# Mutations in a nanobody directed at the RimM PRC barrel domain

The target is the PRC barrel domain of ribosome maturation factor RimM from Deinococcus radiodurans.

Target sequence: EGTFYYHDLRGLEVYGAGGERLGTVSDVMDAGHQDLLVVDYGGGTSFVPLQAPYVEVPLAGGKPGAVHLTADAPAGL

Starting nanobody (VHH), numbered sequentially along its chain: QLQLVESGGGLVQAGGSMRLSCAASRNIDFDLMGWHRQAPGKQRELVAKIFLRRTDYADSVKGRFTISRDNTKNTVYLQMNSLKVEDTAVYYCAAFSFDEMQTYWGQGTQVTVSS

However plausible they seem, all structures and binding effects described here are computed predictions, not measurements.

## Trial 1: Leu52Asp

Leu52Asp improves predicted binding. In the binder's CDR2, leucine rests against target Met29, and aspartate keeps that contact. Elsewhere, binder Asp99 gains a hydrogen bond to target Gln34. Position 52 appears not to need a hydrophobic side chain, although its own contacts do not explain the gain. This variant becomes the running best.

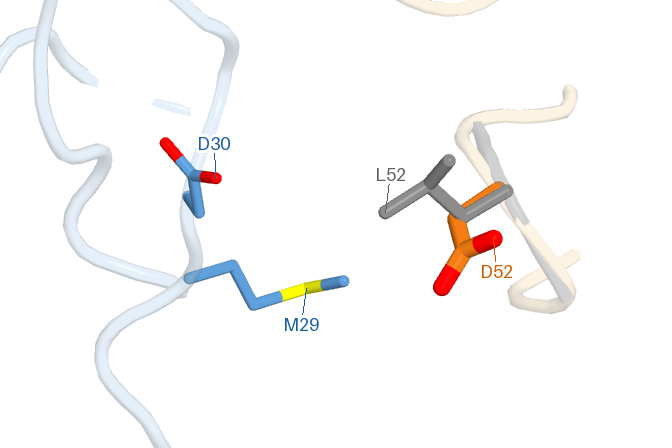
Leu52Asp is shown with the old side chain in gray, the new one in orange, and target Met29 and Asp30 in blue. Here and below, any dashes link polar atoms that lie close in one sampled model; the text goes by what most predictions agree on, which may be fewer bonds.

## Trial 2: Phe30Met

With Phe30Met, the design comes out behind in the prediction. The CDR1 phenylalanine covers target Ala31 and Gly32, whereas methionine reaches only Ala31. The hydrogen bond from binder Asp99 to target Gln34 also disappears. Such small target residues leave the loop backbone accessible, which may suit a flat ring better than a flexible chain. Phe30 stays.

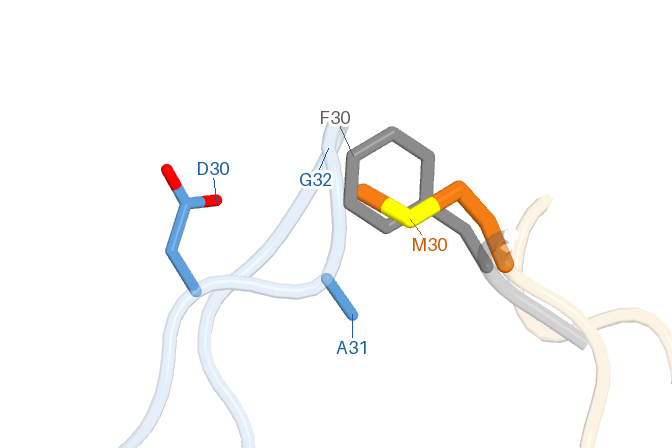
Phe30Met appears beside target Asp30, Ala31 and Gly32.

## Trial 3: Phe30Asn/Phe98Thr

The double mutation Phe30Asn/Phe98Thr is far inferior by the score. It removes two rings: one lying on target Ala31 and Gly32, and one in CDR3 that meets target Leu36, Pro49 and Leu77. The variant cannot be placed reliably on the target, so its contacts are unknown. Lost nonpolar surface is a likely cause, but this trial cannot apportion it between the mutations. Neither is kept.

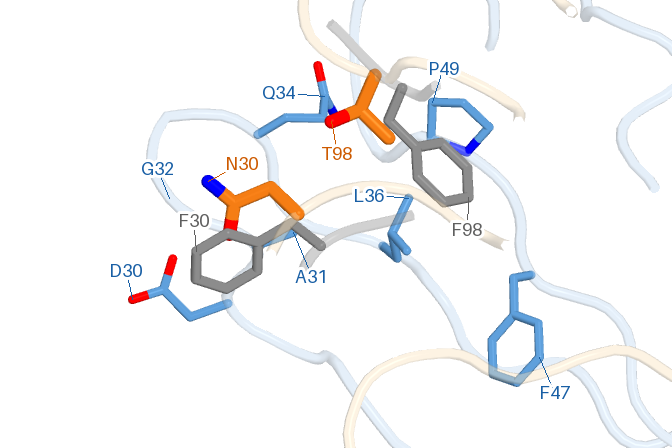
Phe30Asn/Phe98Thr is drawn with target residues including Ala31, Gly32, Leu36 and Pro49.

## Trial 4: Met101Trp

Met101Trp greatly reduces predicted binding. In the running best, this CDR3 methionine nestles against target Pro49, Tyr54 and Pro74. With tryptophan, no dependable model of the complex emerges. The rigid indole may be unable to follow a surface to which methionine can adapt, and Met101 is retained.

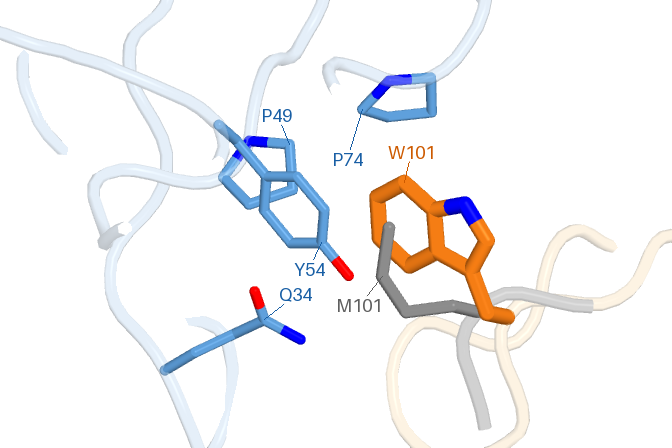
Met101Trp is shown among target Gln34, Pro49, Tyr54 and Pro74.

## Trial 5: Asp56Tyr's larger counterpart Asp56Trp/Met101Tyr

Asp56Trp/Met101Tyr falls far behind in the prediction. Binder Asp56, in CDR2, normally touches target Gly44 and hydrogen-bonds to the backbone of target Thr45, while binder Met101 occupies the patch of prolines and tyrosine. The variant's placement is uncertain. Either bulky replacement could be responsible, and both are dropped.

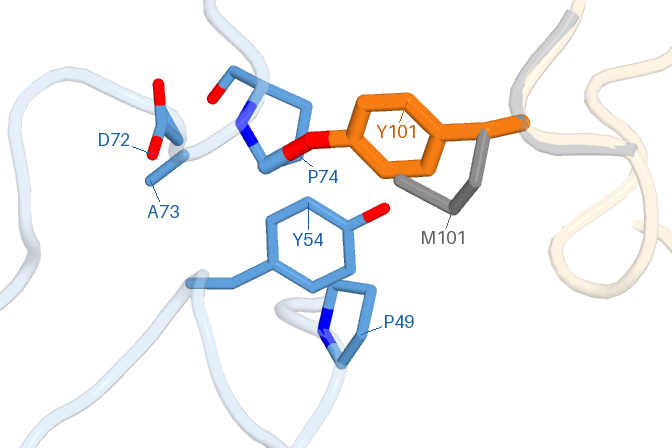
The Met101Tyr mutation is drawn near target Pro49, Tyr54 and Pro74.

## Trial 6: Met101Phe

After Met101Phe, predicted binding is sharply reduced. Phenylalanine still meets target Tyr54 and Pro74 but lacks methionine's contact with Pro49. Together with the tryptophan result, this suggests that hydrophobicity is not enough here and that shape or flexibility matters too. The running best keeps methionine.

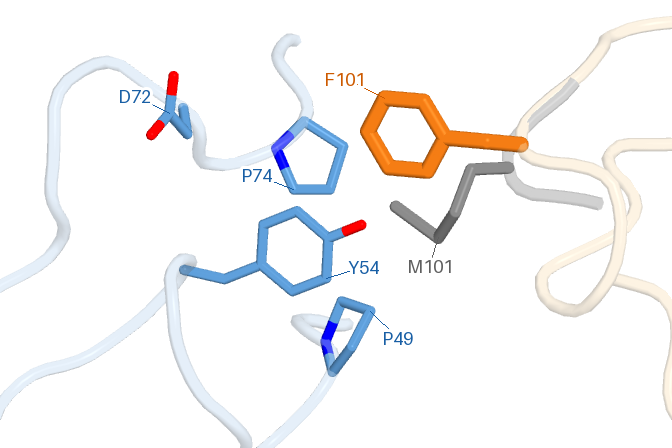
Met101Phe appears with target Pro49, Tyr54, Asp72 and Pro74.

## Trial 7: Phe98Ile

Phe98Ile is much inferior by the score and is discarded. The original ring spans target Leu36, Pro49 and Leu77, while the isoleucine variant has no trustworthy bound arrangement. Since both side chains are nonpolar, the ring's breadth and reach are probably what this patch favors.

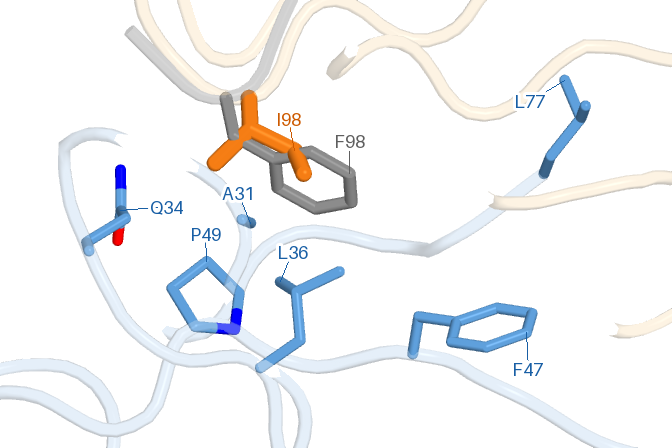
Phe98Ile is shown with target residues including Leu36, Phe47, Pro49 and Leu77.

## Trial 8: Asp99Asn/Met101Arg

Combining Asp99Asn/Met101Arg greatly reduces predicted binding. Beforehand, Asp99 in the binder's CDR3 leans on target His33 and hydrogen-bonds to target Gln34; afterward, the model is too uncertain to assign contacts. Arginine would bring a charge to the largely nonpolar patch that methionine covers, a plausible penalty that this pair does not isolate. Neither mutation is carried forward.

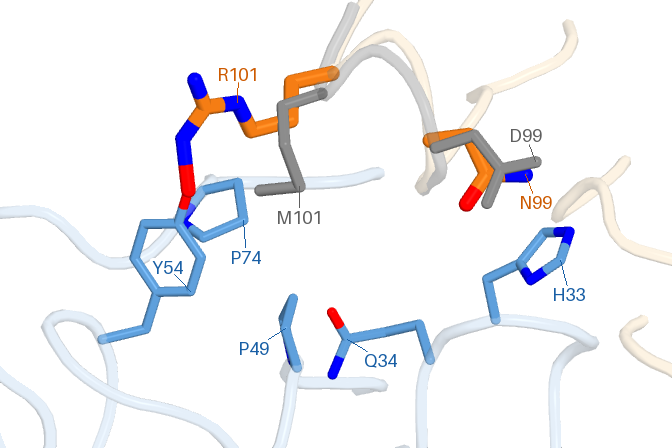
Asp99Asn/Met101Arg is drawn with target His33, Gln34, Pro49, Tyr54 and Pro74.

## Trial 9: Phe30Asn

On its own, Phe30Asn comes out behind in the prediction. Like methionine, asparagine keeps target Ala31 but loses Gly32, and binder Asp99 again loses its bond to target Gln34. Polar and nonpolar replacements thus behave alike, pointing to the value of the ring, which stays. The loss is smaller than in trial 3, implying that Phe98Thr contributes there.

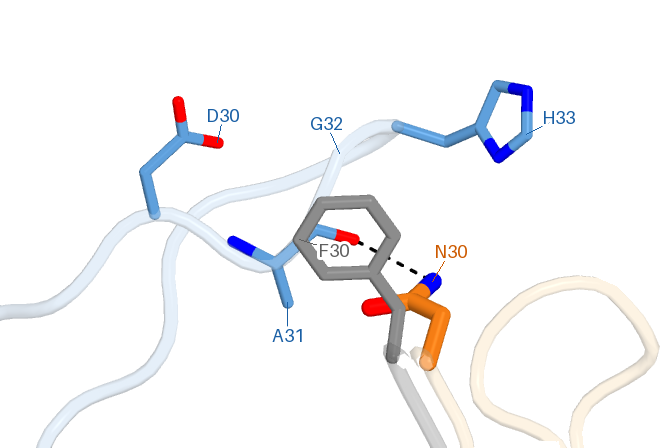
Phe30Asn appears alongside target Asp30, Ala31, Gly32 and His33.

## Trial 10: Asp99Asn

Asp99Asn alone reduces predicted binding. Asparagine remains against target His33 but makes no hydrogen bond to Gln34, perhaps because an amide is a weaker acceptor than a carboxylate. The mutation is not kept. Its cost falls short of that in trial 8, suggesting that Met101Arg adds a penalty of its own.

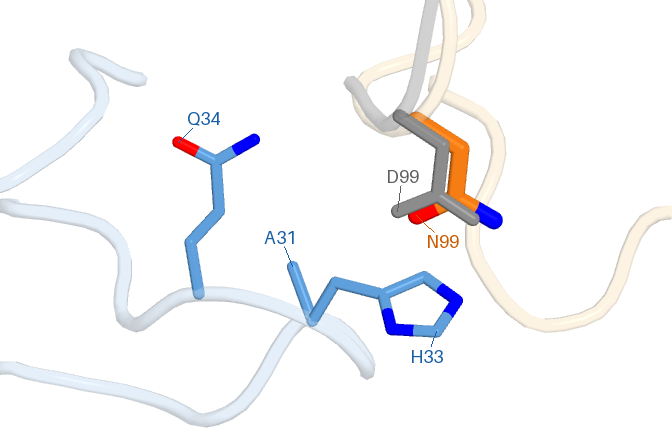
Asp99Asn is shown near target Ala31, His33 and Gln34.

## Trial 11: Asp56Thr

Asp56Thr leaves predicted binding essentially unchanged. Threonine preserves both the contact with target Gly44 and the hydrogen bond to the Thr45 backbone, so a negative charge seems unnecessary. Binder Phe98 gains target Phe47, while binder Phe51, Arg54 and Asp99 lose their respective links to target Ala31, Met29 and Gln34. Losing the Gln34 bond is therefore not always costly. The running best keeps Asp56.

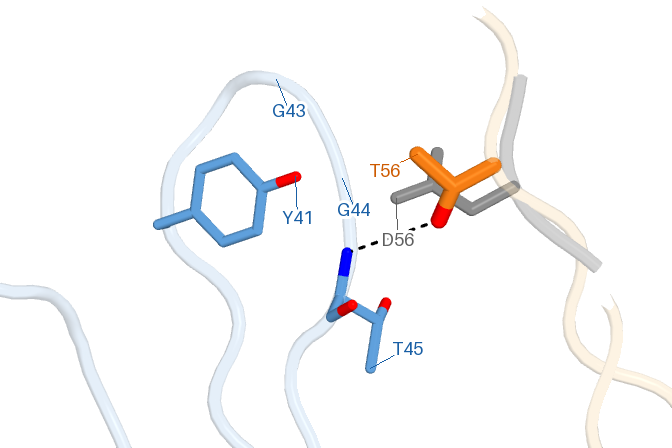
Asp56Thr is drawn beside target Tyr41, Gly43, Gly44 and Thr45.

## Trial 12: Phe51Leu

Phe51Leu is superior by the score. The CDR2 phenylalanine touches target Met29, Ala31, Leu36 and Phe47, whereas leucine keeps only Met29 and Phe47. Binder Phe98 now reaches target Phe47, and binder Asp52 parts from target Met29. A smaller side chain may let its neighbors settle more comfortably, even though it touches less itself. Leu51 joins Asp52 in the running best.

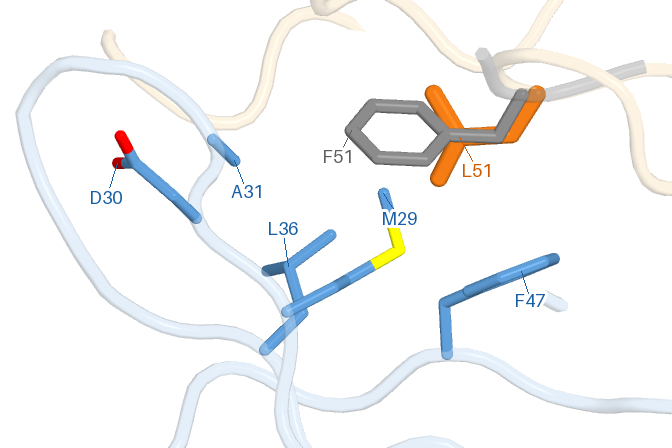
Phe51Leu appears among target Met29, Asp30, Ala31, Leu36 and Phe47.

## Trial 13: Leu51Phe/Met101Gly

Leu51Phe/Met101Gly puts the design far behind in the prediction. The first mutation restores the ring beside target Met29 and Phe47, and the second removes the side chain that meets target Pro49, Tyr54 and Pro74. No reliable complex is obtained. Trial 12 suggests some cost from the reversal, but the share due to glycine is unresolved here. Both are set aside.

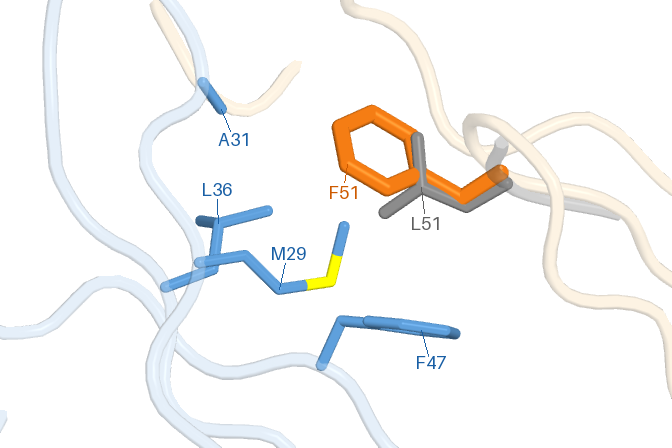
The Leu51Phe mutation is shown with target Met29, Ala31, Leu36 and Phe47.

## Trial 14: Met101Gly

With Met101Gly alone, predicted binding is greatly reduced. The binder again lacks a credible position on the target, so this mutation suffices for a large loss. Glycine offers no side chain to target Pro49, Tyr54 and Pro74, and may also loosen CDR3. Methionine stays, having outperformed both smaller and larger replacements.

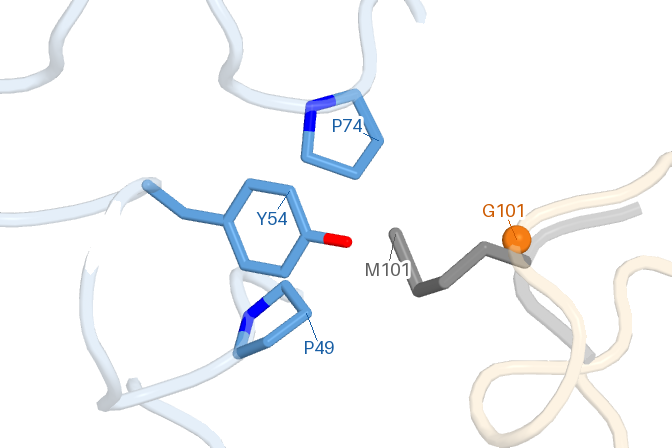
Met101Gly is drawn with target Pro49, Tyr54 and Pro74.

## Trial 15: Leu32Tyr

Leu32Tyr proves far inferior by the score. In CDR1, tyrosine keeps leucine's contacts with target Phe47 and Leu77 and adds a hydrogen bond to the Thr45 backbone. Binder Asp52 also gains target Met29, and binder Phe96 gains target Pro74 and Gly76.

Against these gains, binder Lys49 loses its bond to the backbone of target Leu77, binder Phe98 leaves that same leucine, and binder Met101 leaves target Pro49. The larger ring may crowd the interface, though the contacts alone do not explain so large a loss. Leu32 is retained.

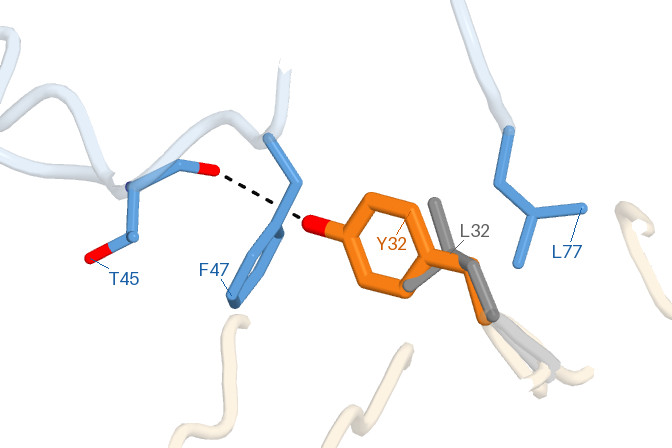
Leu32Tyr appears next to target Thr45, Phe47 and Leu77.

## Trial 16: Arg54Tyr/Asp99Gly

The Arg54Tyr/Asp99Gly variant comes out ahead in the prediction. Binder Arg54, in CDR2, forms a salt bridge with target Asp27 and lies against Val38 and Phe47. Tyrosine instead spreads across target Met29, Val38, Thr45 and Phe47, all in strands, while binder Arg53 takes over the salt bridge. At binder position 99, glycine gives up target His33 and only grazes Gln34.

Binder Leu32 gains target Gly76, and binder Asp52 regains target Met29. The three contacts lost in trial 15 are lost here too, so they appear dispensable. Broader packing with the charge pair preserved could explain the gain, but so could a more flexible CDR3, since neither mutation is tested alone. Both enter the running best.

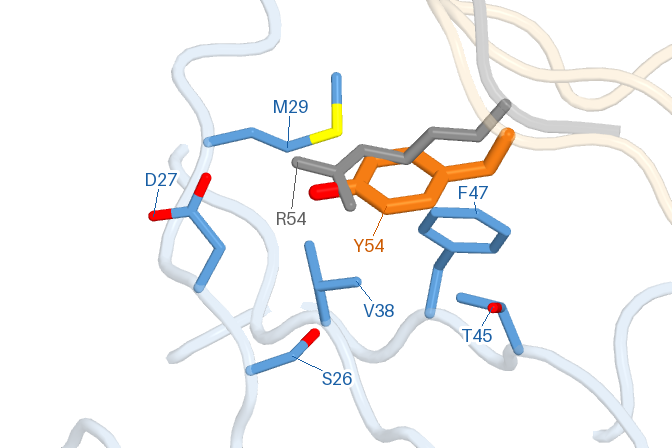
The Arg54Tyr mutation is shown with target residues including Asp27, Met29, Val38, Thr45 and Phe47.

## Trial 17: Leu51Ile

Leu51Ile reduces predicted binding. Both isomers touch target Met29 and Phe47, so the contact changes lie elsewhere. Binder Leu32, Tyr54 and Asp56 lose target Gly76, Thr45 and Gly44, respectively, while binder Phe98 and Met101 recover target Leu77 and Pro49. Branching closer to the backbone may shift how CDR2 sits. Leucine stays.

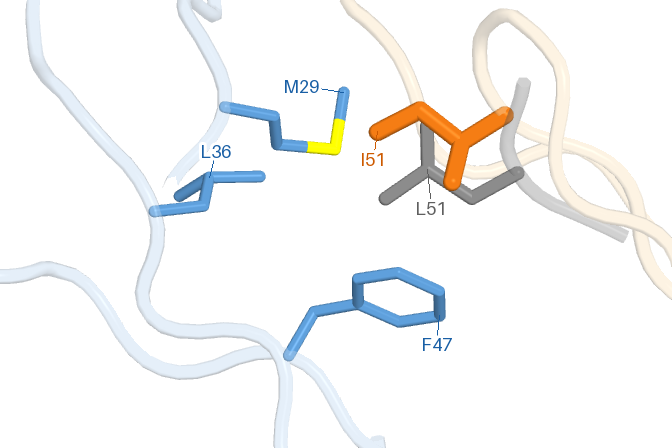
Leu51Ile is drawn beside target Met29, Leu36 and Phe47.

## Trial 18: Asp56Tyr

Asp56Tyr lands far behind in the prediction. Tyrosine merely brushes target Tyr41, Gly43 and Gly44, and aspartate's hydrogen bond to the Thr45 backbone is gone. Binder Lys49, Phe98 and Met101 regain earlier contacts, but binder Leu32, Tyr54 and Phe96 lose target Gly76, Thr45 and Pro74, respectively. Given that threonine is tolerated, this site probably needs a short polar side chain able to bond to the target backbone. The mutation is dropped.

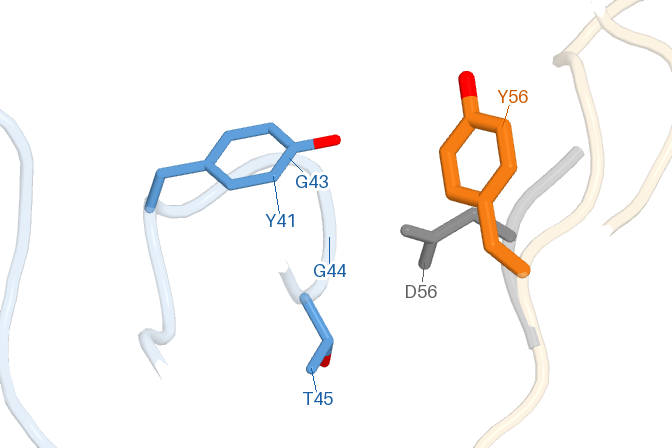
Asp56Tyr appears with target Tyr41, Gly43, Gly44 and Thr45.

## Phe51Leu/Leu52Asp/Arg54Tyr/Asp99Gly

The best design overall comes from trial 16 and carries these four mutations. Its predicted binding is greatly improved over the start, and its interface is modelled with confidence.

Final sequence: QLQLVESGGGLVQAGGSMRLSCAASRNIDFDLMGWHRQAPGKQRELVAKILDRYTDYADSVKGRFTISRDNTKNTVYLQMNSLKVEDTAVYYCAAFSFGEMQTYWGQGTQVTVSS

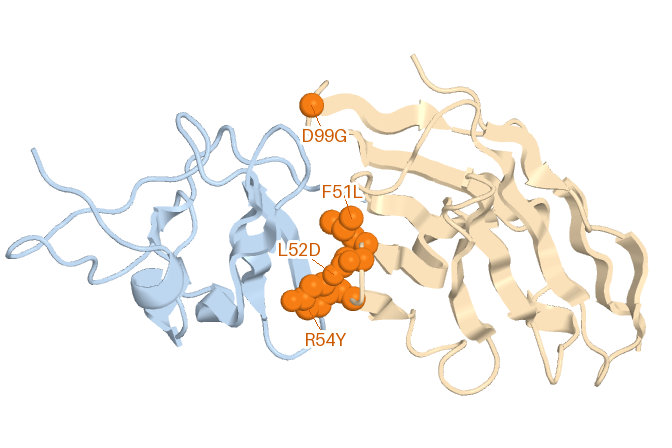
The whole final complex shows the target in pale blue and the binder in pale orange, with side chains that differ from the start as orange spheres.

## What this target wants from a binder

The predictions favor a closely fitted nonpolar interface. In CDR3, they favor the ring of Phe98 against target Leu36, Phe47 and Pro49, and the flexible Met101 against target Tyr54 and Pro74. Binder Ala94 and Phe96 add untested contacts around target Leu77. In CDR1, they favor Phe30 over target Ala31 and Gly32, and Leu32 against target Phe47, Gly76 and Leu77.

In CDR2, leucine is preferred to phenylalanine or isoleucine at position 51, and aspartate to leucine at 52. Tyrosine at 54, tested only alongside glycine at 99, covers the target's strands while binder Arg53 pairs with target Asp27. Position 56 suits aspartate or threonine, which, like binder Lys49, hydrogen-bonds to the backbone of target Thr45.

The predictions argue against replacing the binder's rings at 30 and 98, placing tyrosine at 32 or 56, asparagine at 99, or an aromatic residue or glycine at 101. Across these variants, a suitable shape appears to matter more than added bulk or extra contacts.